# Shaping a nanobody against a Marinomonas membrane protein

A phenylalanine in a short helix near the start of the chain is the landmark of this site on a membrane protein from *Marinomonas ushuaiensis*. The rest of the site spreads across strands and proline-containing loops.

Target sequence: MEVKRFDSAEPYDAKGHFNMSAMRLQGKGVTNLEDYWVGFSTFLPGGGADKASAPTGKVYVVLKGEMTVTSSDGEVILGQYDSCYLPPNTERSIENKTNNPVQMLVISPN

Starting nanobody (VHH): QVQLQESGGGLVQPGGSLRLSCAASGTIFRFDVLGWYRQAPGKERELVASILSDGVKAYAESVEGRFTISRDNVKNTLYLQMNSLKPEDTAMYYCRDFDRDSWGQGTQVTVSS

A model of the two together, with the target as the first chain:
């Protein structure tokens, strides 16, 4: 069992993201989890990520606030405890269009 | 549980400066998102400034360039430095710990000639 305490988590650079902080909770060398990683992202009002795609799929789980996710298939607003799956190579952007911070998990295979 | 108390408000002339403080009676977790809100008479409460644990900050457009949010995790204190104050900045100012949904009781800022 490998425990990561939130108060020991360190921010990492999330390219194409703005007005936000991203922290790695599990995997990617933070723990010995090898198959996927778990990130914790906090977006200030107006924060988000530029339009981009990745070769790995992503799951977003909103813990607090409302996050807007836009892809080629349209736009959705994820509220508290909503989640979405973005398959590999899906072009998307995300933005906190509200006046409250958004907290969100990001789960991705390596 | 966190209890929040604002101080530093007062009456100031246009162009003046004030520094607000928000003291916490409990431990603020270093990852808590903190912010300042304000409410003018007859208006809804609005976010003025927010700060993340790693120092990332955001400001309302109406105060950007004039106000600076900061935090001191050793003293468990949140600050708002307000410069170049205008009459439209007159409001009750509240600090908030977003993660705990905790609010202070507010401190009045009045900008008047």
């Amino acid at each position: 069992m490998e425990v990561k305490r939130f108060d020991s988590a360190e921010p990492y650079d999330a390219k194409g993201h703005f007005n936000m902080s991203a922290m790695r909770l599990q995997g990617k060398g933070v723990t010995n989890l090898e198959d996927y990683w778990v990130g914790f992202s906090t977006f200030l009002p107006g924060g988000g990520a530029d339009k981009a795609s990745a070769p790995t799929g992503k799951v977003y789980v909103v813990l607090k606030g409302e996050m807007t996710v836009t892809s080629s298939d349209g736009e959705v607003i994820l509220g508290q405890y909503d989640s979405c799956y973005l398959p590999p190579n899906t072009e998307r952007s995300i933005e906190n269009k509200t006046n409250n911070p958004v907290q969100m998990l990001v789960i991705s295979p390596n | 549980q966190v209890q929040l108390q604002e101080s530093g408000g007062g009456l100031v002339q246009p162009g003046g400066s004030l520094r607000l403080s928000c003291a916490a009676s409990g431990t603020i977790f270093r990852f808590d998102v903190l912010g300042w809100y304000r409410q003018a008479p007859g208006k809804e409460r609005e976010l003025v400034a927010s700060i993340l644990s790693d120092g990332v900050k955001a400001y309302a457009e109406s105060v950007e360039g004039r106000f600076t949010i900061s935090r001191d995790n050793v003293k468990n204190t949140l600050y708002l430095q307000m410069n170049s104050l205008k009459p439209e900045d007159t409001a009750m100012y509240y600090c908030r710990d977003f993660d705990r949904d905790s609010w202070g009781q507010g401190t009045q800022v009045t900008v008047s000639s």

All structures and binding effects described here are inferred by computation, not measured. Numbering runs sequentially along each chain rather than following an antibody scheme, and residues belong to the binder unless marked as the target's. Each variant is built on and compared with the incumbent, the best design so far.

## 1. R30L and F31L

Problem: What happens when CDR1, the first binding loop, takes R30L and F31L?

Solution: Predicted affinity stays about level, and the starting design remains the incumbent. R30 hydrogen-bonds to the backbone of target D7, whereas L30 finds no lasting partner. F31 rests against target F6 and D7, and L31 keeps only the F6 contact. Neither the arginine nor the aromatic ring appears indispensable.

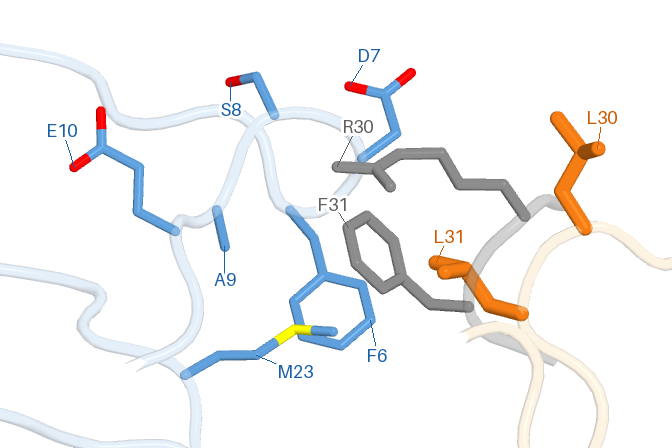
R30L and F31L beside target F6 and D7, with old side chains gray, new ones orange and target residues blue. These views use one predicted model apiece and draw its polar contacts as dashes; the discussion ignores those that don't recur across predictions.

## 2. R30I and F31E

Problem: How do R30I and F31E fare at the same positions?

Solution: This variant comes out behind in the prediction. It has no reliable pose, so its contacts are unknown. Glutamate may be unwelcome beside the target's nonpolar F6 and acidic D7, but its effect cannot be separated from that of R30I.

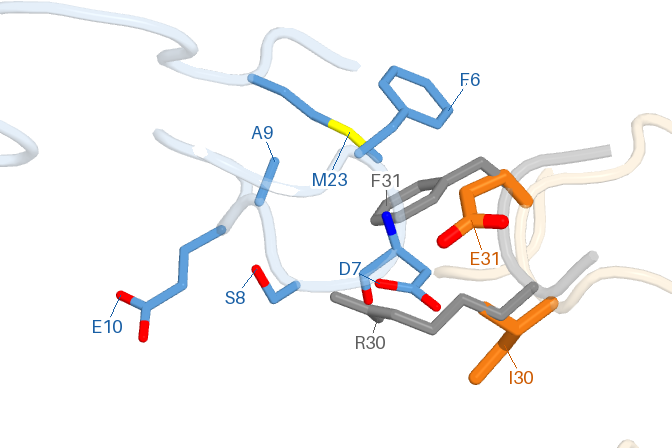
R30I and F31E near target F6, D7 and E10.

## 3. S50R

Problem: Does S50R, in CDR2, help or hurt?

Solution: It is expected to hurt badly. S50 only grazes target L44 and P45, and the variant cannot be placed with confidence. A long, charged side chain probably fits poorly against this nonpolar loop.

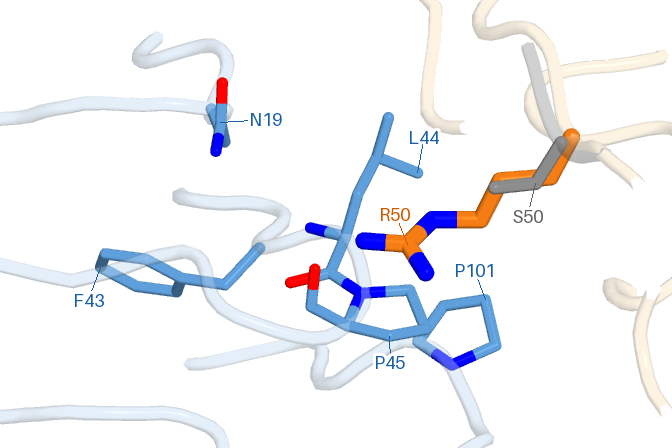
S50R laid onto the incumbent's pose, near target L44 and P45.

## 4. L52N and D99E

Problem: What follows from L52N in CDR2 together with D99E in CDR3?

Solution: Predicted affinity decreases. In the incumbent, L52 lies against target M20, S21, T42 and L44, while D99 hydrogen-bonds to target Q103 and, through its backbone, to target K64. The new pose is uncertain. A polar amide may suit the partly nonpolar patch less well, or the longer acid may misalign its bond.

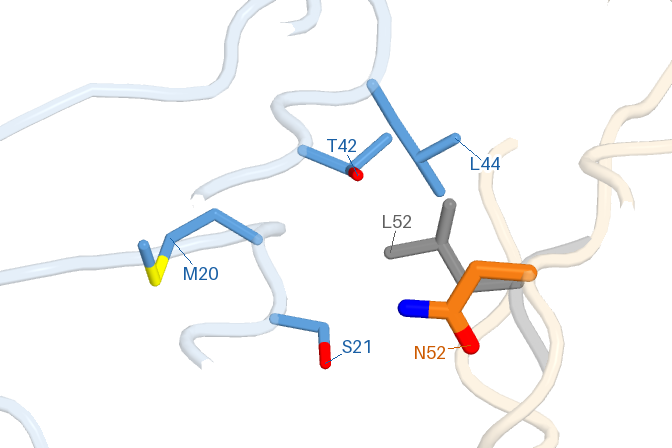
L52N superimposed on the incumbent's pose, with target M20, S21, T42 and L44.

## 5. D54F and F98Y

Problem: Where do D54F in CDR2 and F98Y in CDR3 leave the design?

Solution: The prediction is roughly a tie, so neither is kept. Position 54 trades a hydrogen bond to target S21 for packing against target P11 and M23. Y98 preserves the backbone bond to target K64 and the contact with target P101, but loses touch with target N100. Gains and losses may cancel.

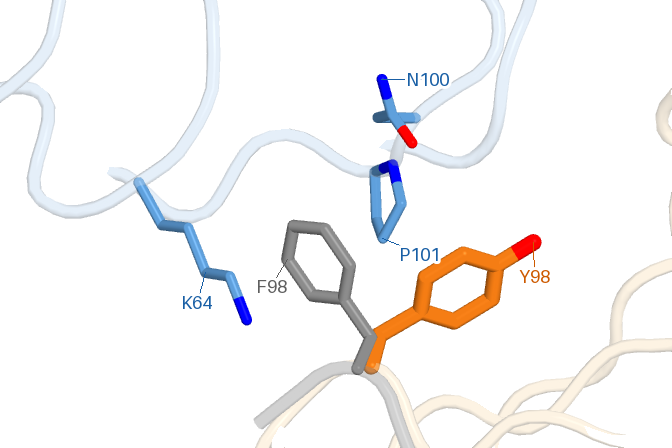
F98Y with target K64, N100 and P101.

## 6. L52G and D101G

Problem: What is the effect of L52G in CDR2 with D101G in CDR3?

Solution: The variant falls far behind in the prediction and yields no trustworthy pose. Glycine has no side chain to replace L52 on the patch around target T42 and L44, and it can loosen both loops. D101 merely brushes target K64, which makes the lost leucine the likelier cause, though the pair cannot prove it.

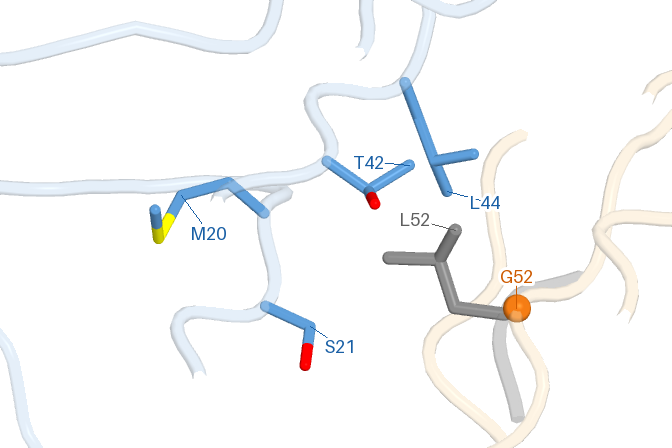
L52G laid onto the incumbent's pose, by target M20, T42 and L44.

## 7. R30T and A58R

Problem: How does the design respond to R30T in CDR1 and A58R in CDR2?

Solution: Predicted affinity decreases sharply, and the binder's placement becomes uncertain. The small A58 sits against target L44, where arginine could crowd a nonpolar surface. R30T also removes the side chain that bonds to target D7, although variant 1 tolerates that loss.

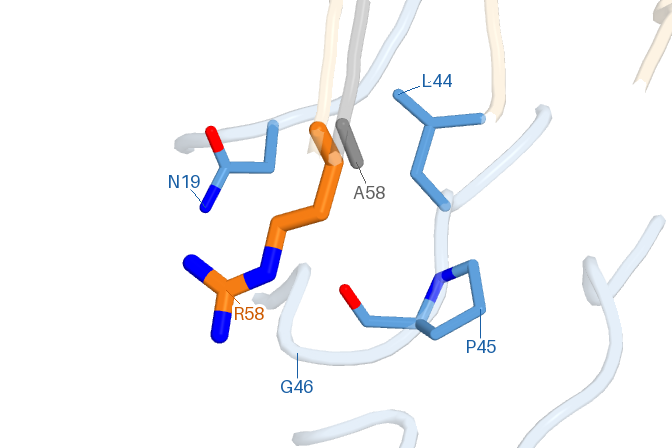
A58R near target N19, L44 and P45.

## 8. R30K and F31N

Problem: What do R30K and F31N do in CDR1?

Solution: The pair comes out ahead in the prediction and enters the incumbent. K30 gives up arginine's hydrogen bond and only skims target D7. N31 stays against target F6, reaches target M23, and hydrogen-bonds to the backbone of target F6 and A9, which a phenyl ring cannot do.

Elsewhere, V33, L47 and F98 gain contact with target T42, P101 and Q103 respectively, while D54 and R96 lose their bonds to target S21 and N100. The amide's backbone bonds are a plausible source of the gain, but both substitutions arrive together.

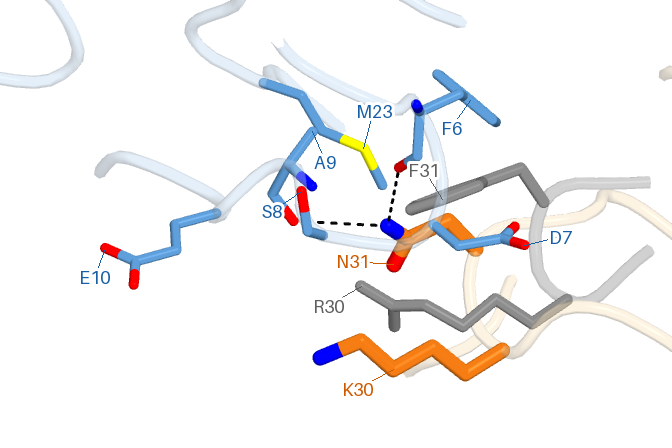
R30K and F31N with target F6, D7, A9 and M23.

## 9. F98P

Problem: Which way does F98P, in CDR3, move the prediction?

Solution: Predicted affinity drops steeply. F98 leans on target K64, P101 and Q103, and its backbone hydrogen-bonds to that lysine. No dependable pose emerges for the variant. Proline lacks both the aromatic ring and a backbone NH, and its rigidity may bend the loop away from the target.

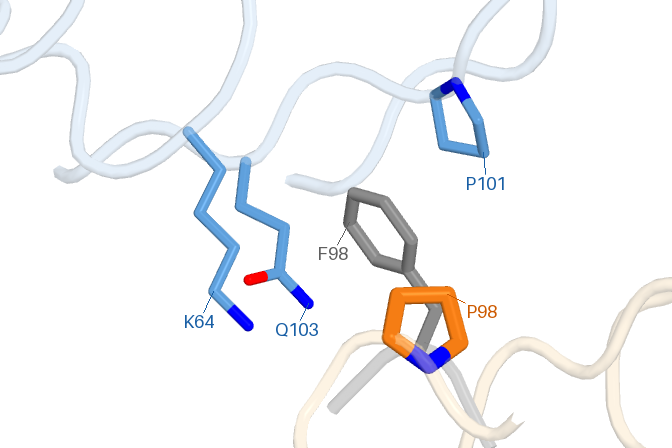
F98P overlaid on the incumbent's pose, with target K64, P101 and Q103.

## 10. F98M and D101F

Problem: How does CDR3 take F98M with D101F?

Solution: Together they are expected to hurt. The pose shifts: M98 touches target P45 and P101 without the backbone bond to target K64, and F101 has no stable partner. K30 and D54 gain bonds to target D7 and S21, but N31 loses its bonds to the target backbone and its contact with target M23. A change in one loop can apparently unsettle another.

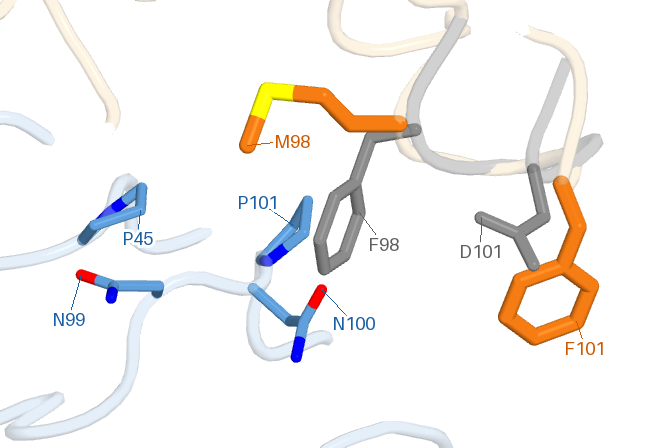
F98M and D101F near target P45 and P101, with the old binder laid onto the new pose.

## 11. L52V

Problem: What comes of shortening a CDR2 side chain with L52V?

Solution: Predicted affinity increases, and V52 is carried forward. Where L52 contacts target M20, T42 and L44, valine contacts target S21 and L44, and nearby V56 now reaches target M20 and L44. The smaller side chain may let the loop settle while retaining nonpolar packing that asparagine and glycine would not supply.

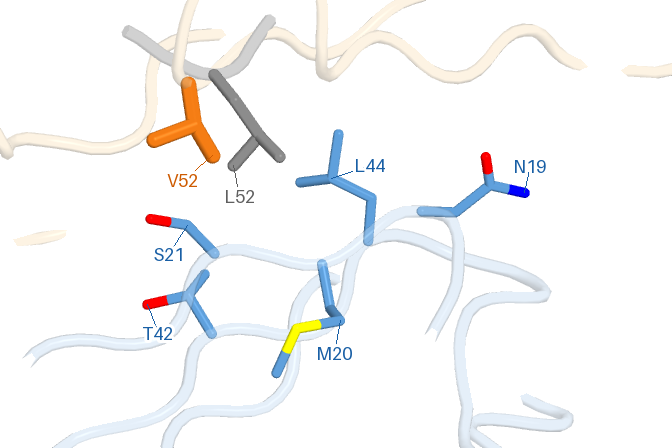
L52V among target M20, S21, T42 and L44.

## 12. K30R and N31F

Problem: What if K30R and N31F restore the original CDR1?

Solution: The reversal comes out behind in the prediction. In the incumbent, K30 now lies against target D7, bonds to it through its own backbone, and forms a salt bridge with target E10. R30 bonds instead to the backbone of target D7 and A9. F31 touches target F6, A9 and M23 but lacks the amide's hydrogen bonds. Losing those bonds or the salt bridge could explain the decline.

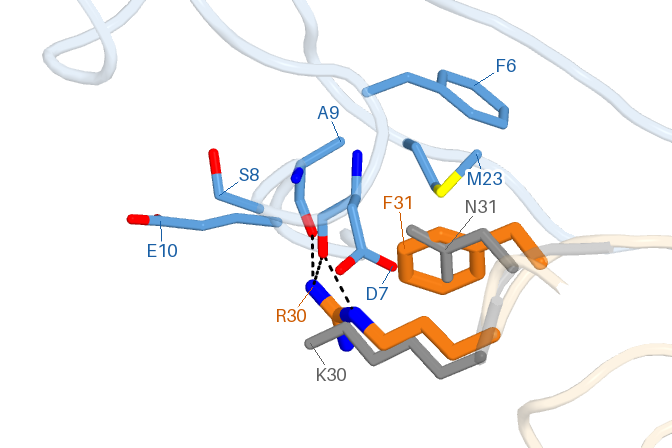
K30R and N31F beside target F6, D7, A9 and E10.

## 13. I28L and D54N

Problem: How do I28L in CDR1 and D54N in CDR2 compare with the incumbent?

Solution: They are expected to help, and both are kept. Position 28 makes no persistent contact before or after. D54 has none either at this stage, but N54 nestles against target P11 and S21 and hydrogen-bonds to the backbone of target M20. Unlike a carboxylate, an amide can donate a hydrogen bond, which may matter here, although I28L could also contribute.

Meanwhile, S53 bonds to target S21, K30 bonds to the backbone of target A9, and V52 reaches target T42. V56 lets go of target M20 and L44.

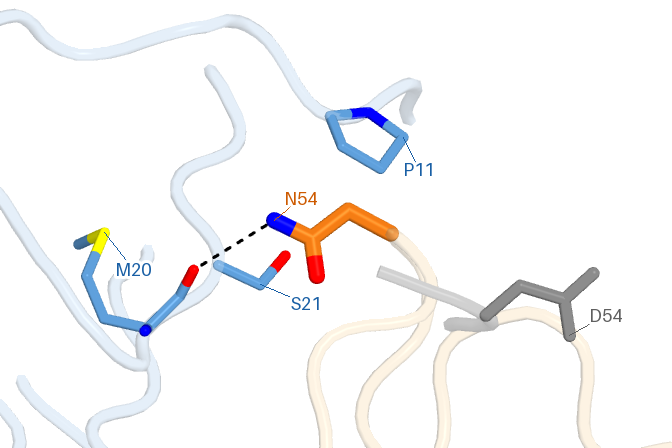
D54N with target P11, M20 and S21, the old binder laid onto the new pose.

## 14. V33L and R100H

Problem: What results from V33L in CDR1 plus R100H in CDR3?

Solution: Predicted affinity decreases greatly. L33 keeps valine's contact with target P101 but swaps target T42 for Q103. The shorter, mostly neutral H100 loses arginine's salt bridge to target D7. K30 also loses its links to target A9 and E10, and S53 its bond to target S21. Lost charge pairing and extra bulk at position 33 are both possible causes.

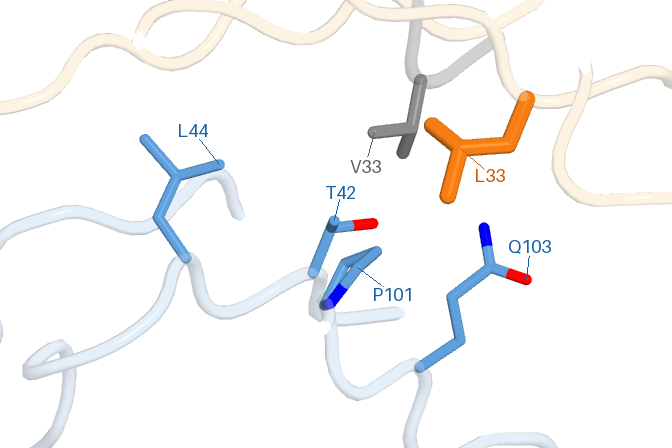
V33L near target T42, P101 and Q103.

## 15. N54P and F98I

Problem: Do N54P in CDR2 and F98I in CDR3 help or hurt?

Solution: They are expected to hurt severely. I98 retains the backbone bond to target K64 and the packing on target P101, whereas P54 disengages from target P11, M20 and S21. K30 loses its bond to target A9, and framework residues Y37 and L47 part from target N100 and P45. The contacts point toward the proline without isolating it.

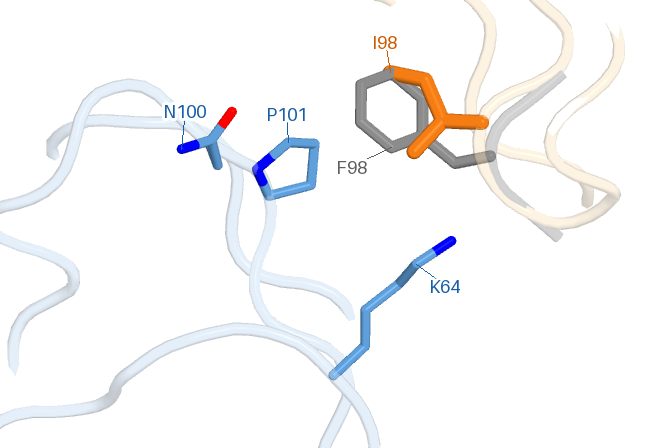
F98I beside target K64, N100 and P101.

## 16. S50N and D99I

Problem: Where does a variant with S50N in CDR2 and D99I in CDR3 land?

Solution: It lands far behind in the prediction. N50 presses on target L44, which serine only brushes, and I99 exchanges the hydrogen bond to target Q103 for contact with target F6. K30, L47 and V52 lose their respective links to target A9, P101 and T42. The new packing seems not to repay these losses.

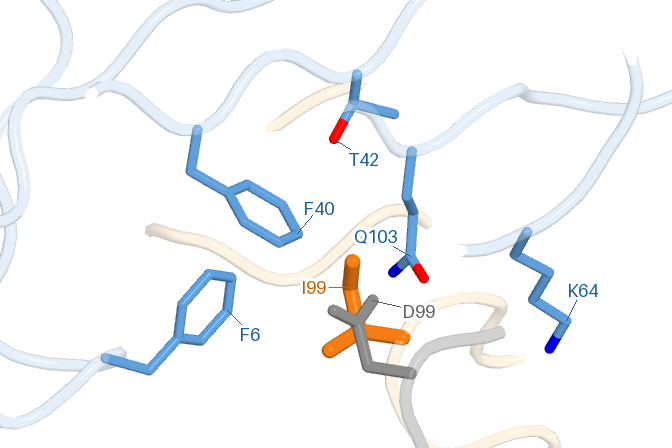
D99I with target F6, F40, K64 and Q103.

## 17. N31Y and R100T

Problem: What is the outcome of N31Y in CDR1 with R100T in CDR3?

Solution: A large decrease in predicted affinity follows. Y31 lies against target F6, D7 and M23 without asparagine's bonds to the target backbone, and T100 cannot form the salt bridge to target D7. Other contacts rearrange, including a new bond from N54 to target S21. Either of the lost polar interactions could be costly.

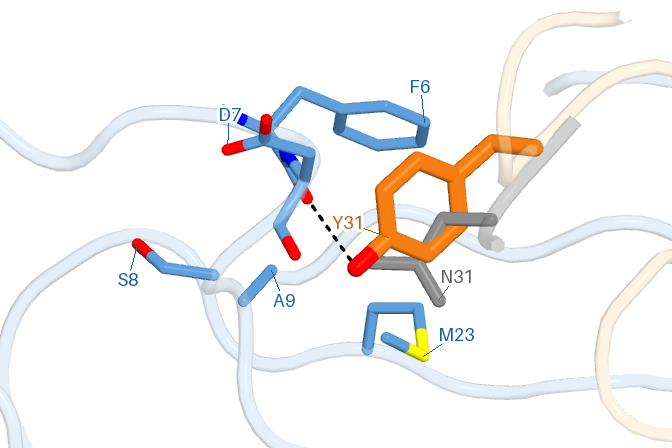
N31Y near target F6, D7, A9 and M23.

## 18. F98A and D99G

Problem: How does trimming CDR3 side chains with F98A and D99G play out?

Solution: The variant comes out behind in the prediction. A98 keeps the backbone bond to target K64 but no longer reaches target P101. G99 forfeits the hydrogen bond to target Q103, and Y37 loses its bond to target N100. These side chains, taken together, appear to add something beyond the backbone interaction.

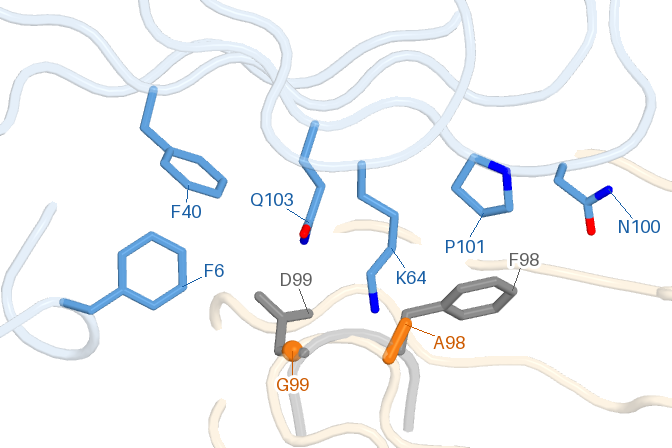
F98A and D99G with target K64, N100, P101 and Q103.

## 19. N31F

Problem: What does N31F do on its own in CDR1?

Solution: It is expected to hurt greatly. The ring contacts target F6, D7 and M23, but the hydrogen bonds to the backbone of target F6 and A9 disappear. K30 loses its hold on target A9 and E10, and L47 leaves target P101. This substitution isolates the preference for asparagine over phenylalanine, and suggests that the amide also helps position its neighbor.

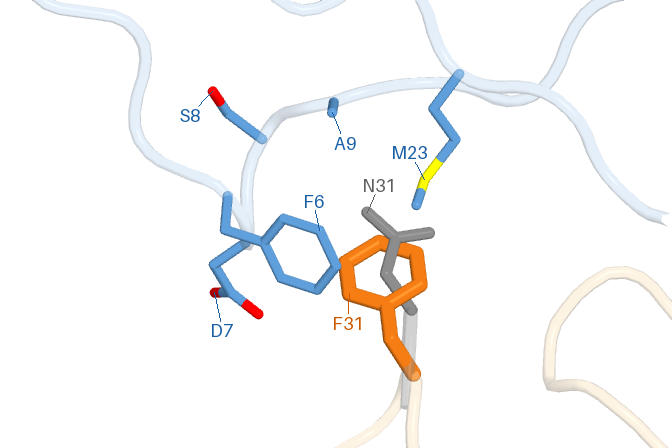
N31F beside target F6, D7, A9 and M23.

## The resulting design

Variant 13 is the overall best and comes out far ahead of the start in the prediction. It carries I28L, R30K, F31N, L52V and D54N, and its interface is modelled with confidence.

Final sequence: QVQLQESGGGLVQPGGSLRLSCAASGTLFKNDVLGWYRQAPGKERELVASIVSNGVKAYAESVEGRFTISRDNVKNTLYLQMNSLKPEDTAMYYCRDFDRDSWGQGTQVTVSS

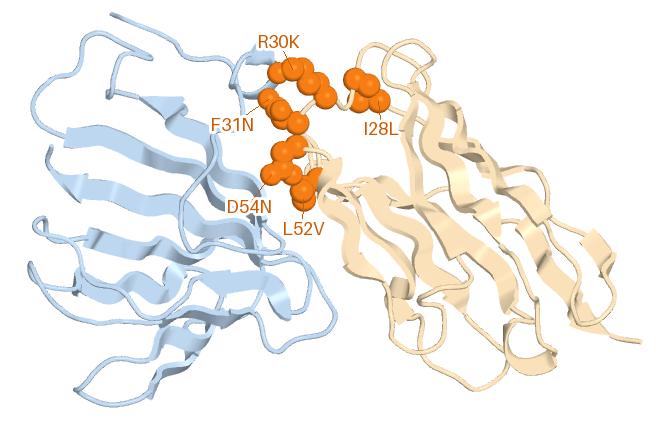
The whole final complex, with the target pale blue, the binder pale orange and side chains that differ from the start as orange spheres.

## What this target wants from a binder

The predictions favor small amides where the target offers its backbone. The clearest case is N31, which bonds to target F6 and A9, where aromatic replacements supply only packing. N54 plays a similar part at target M20, though it is never tested alone. Positive side chains appear to suit the nearby acids, with K30 paired to target E10 and R100 to target D7. D32 also lies near target D7, a possible repulsion that remains untested.

Around target T42, L44 and P101, the predictions favor compact, mostly nonpolar side chains. Valine is preferred to leucine at position 52, and V33, S50 and A58 stay small. Framework residues contribute too, with Y37 bonding to target N100 and L47 resting on target P45 and P101. In CDR3, the favored arrangement has an aromatic residue at 98 against target P101, its backbone bonded to target K64, and D99 bonded to target Q103.

The predictions argue most directly against phenylalanine at 31, arginine at 50 and proline at 98. Paired substitutions add less certain warnings against glycine or asparagine at 52, proline at 54, extra bulk at 33 or 58, and removing the charge at 100.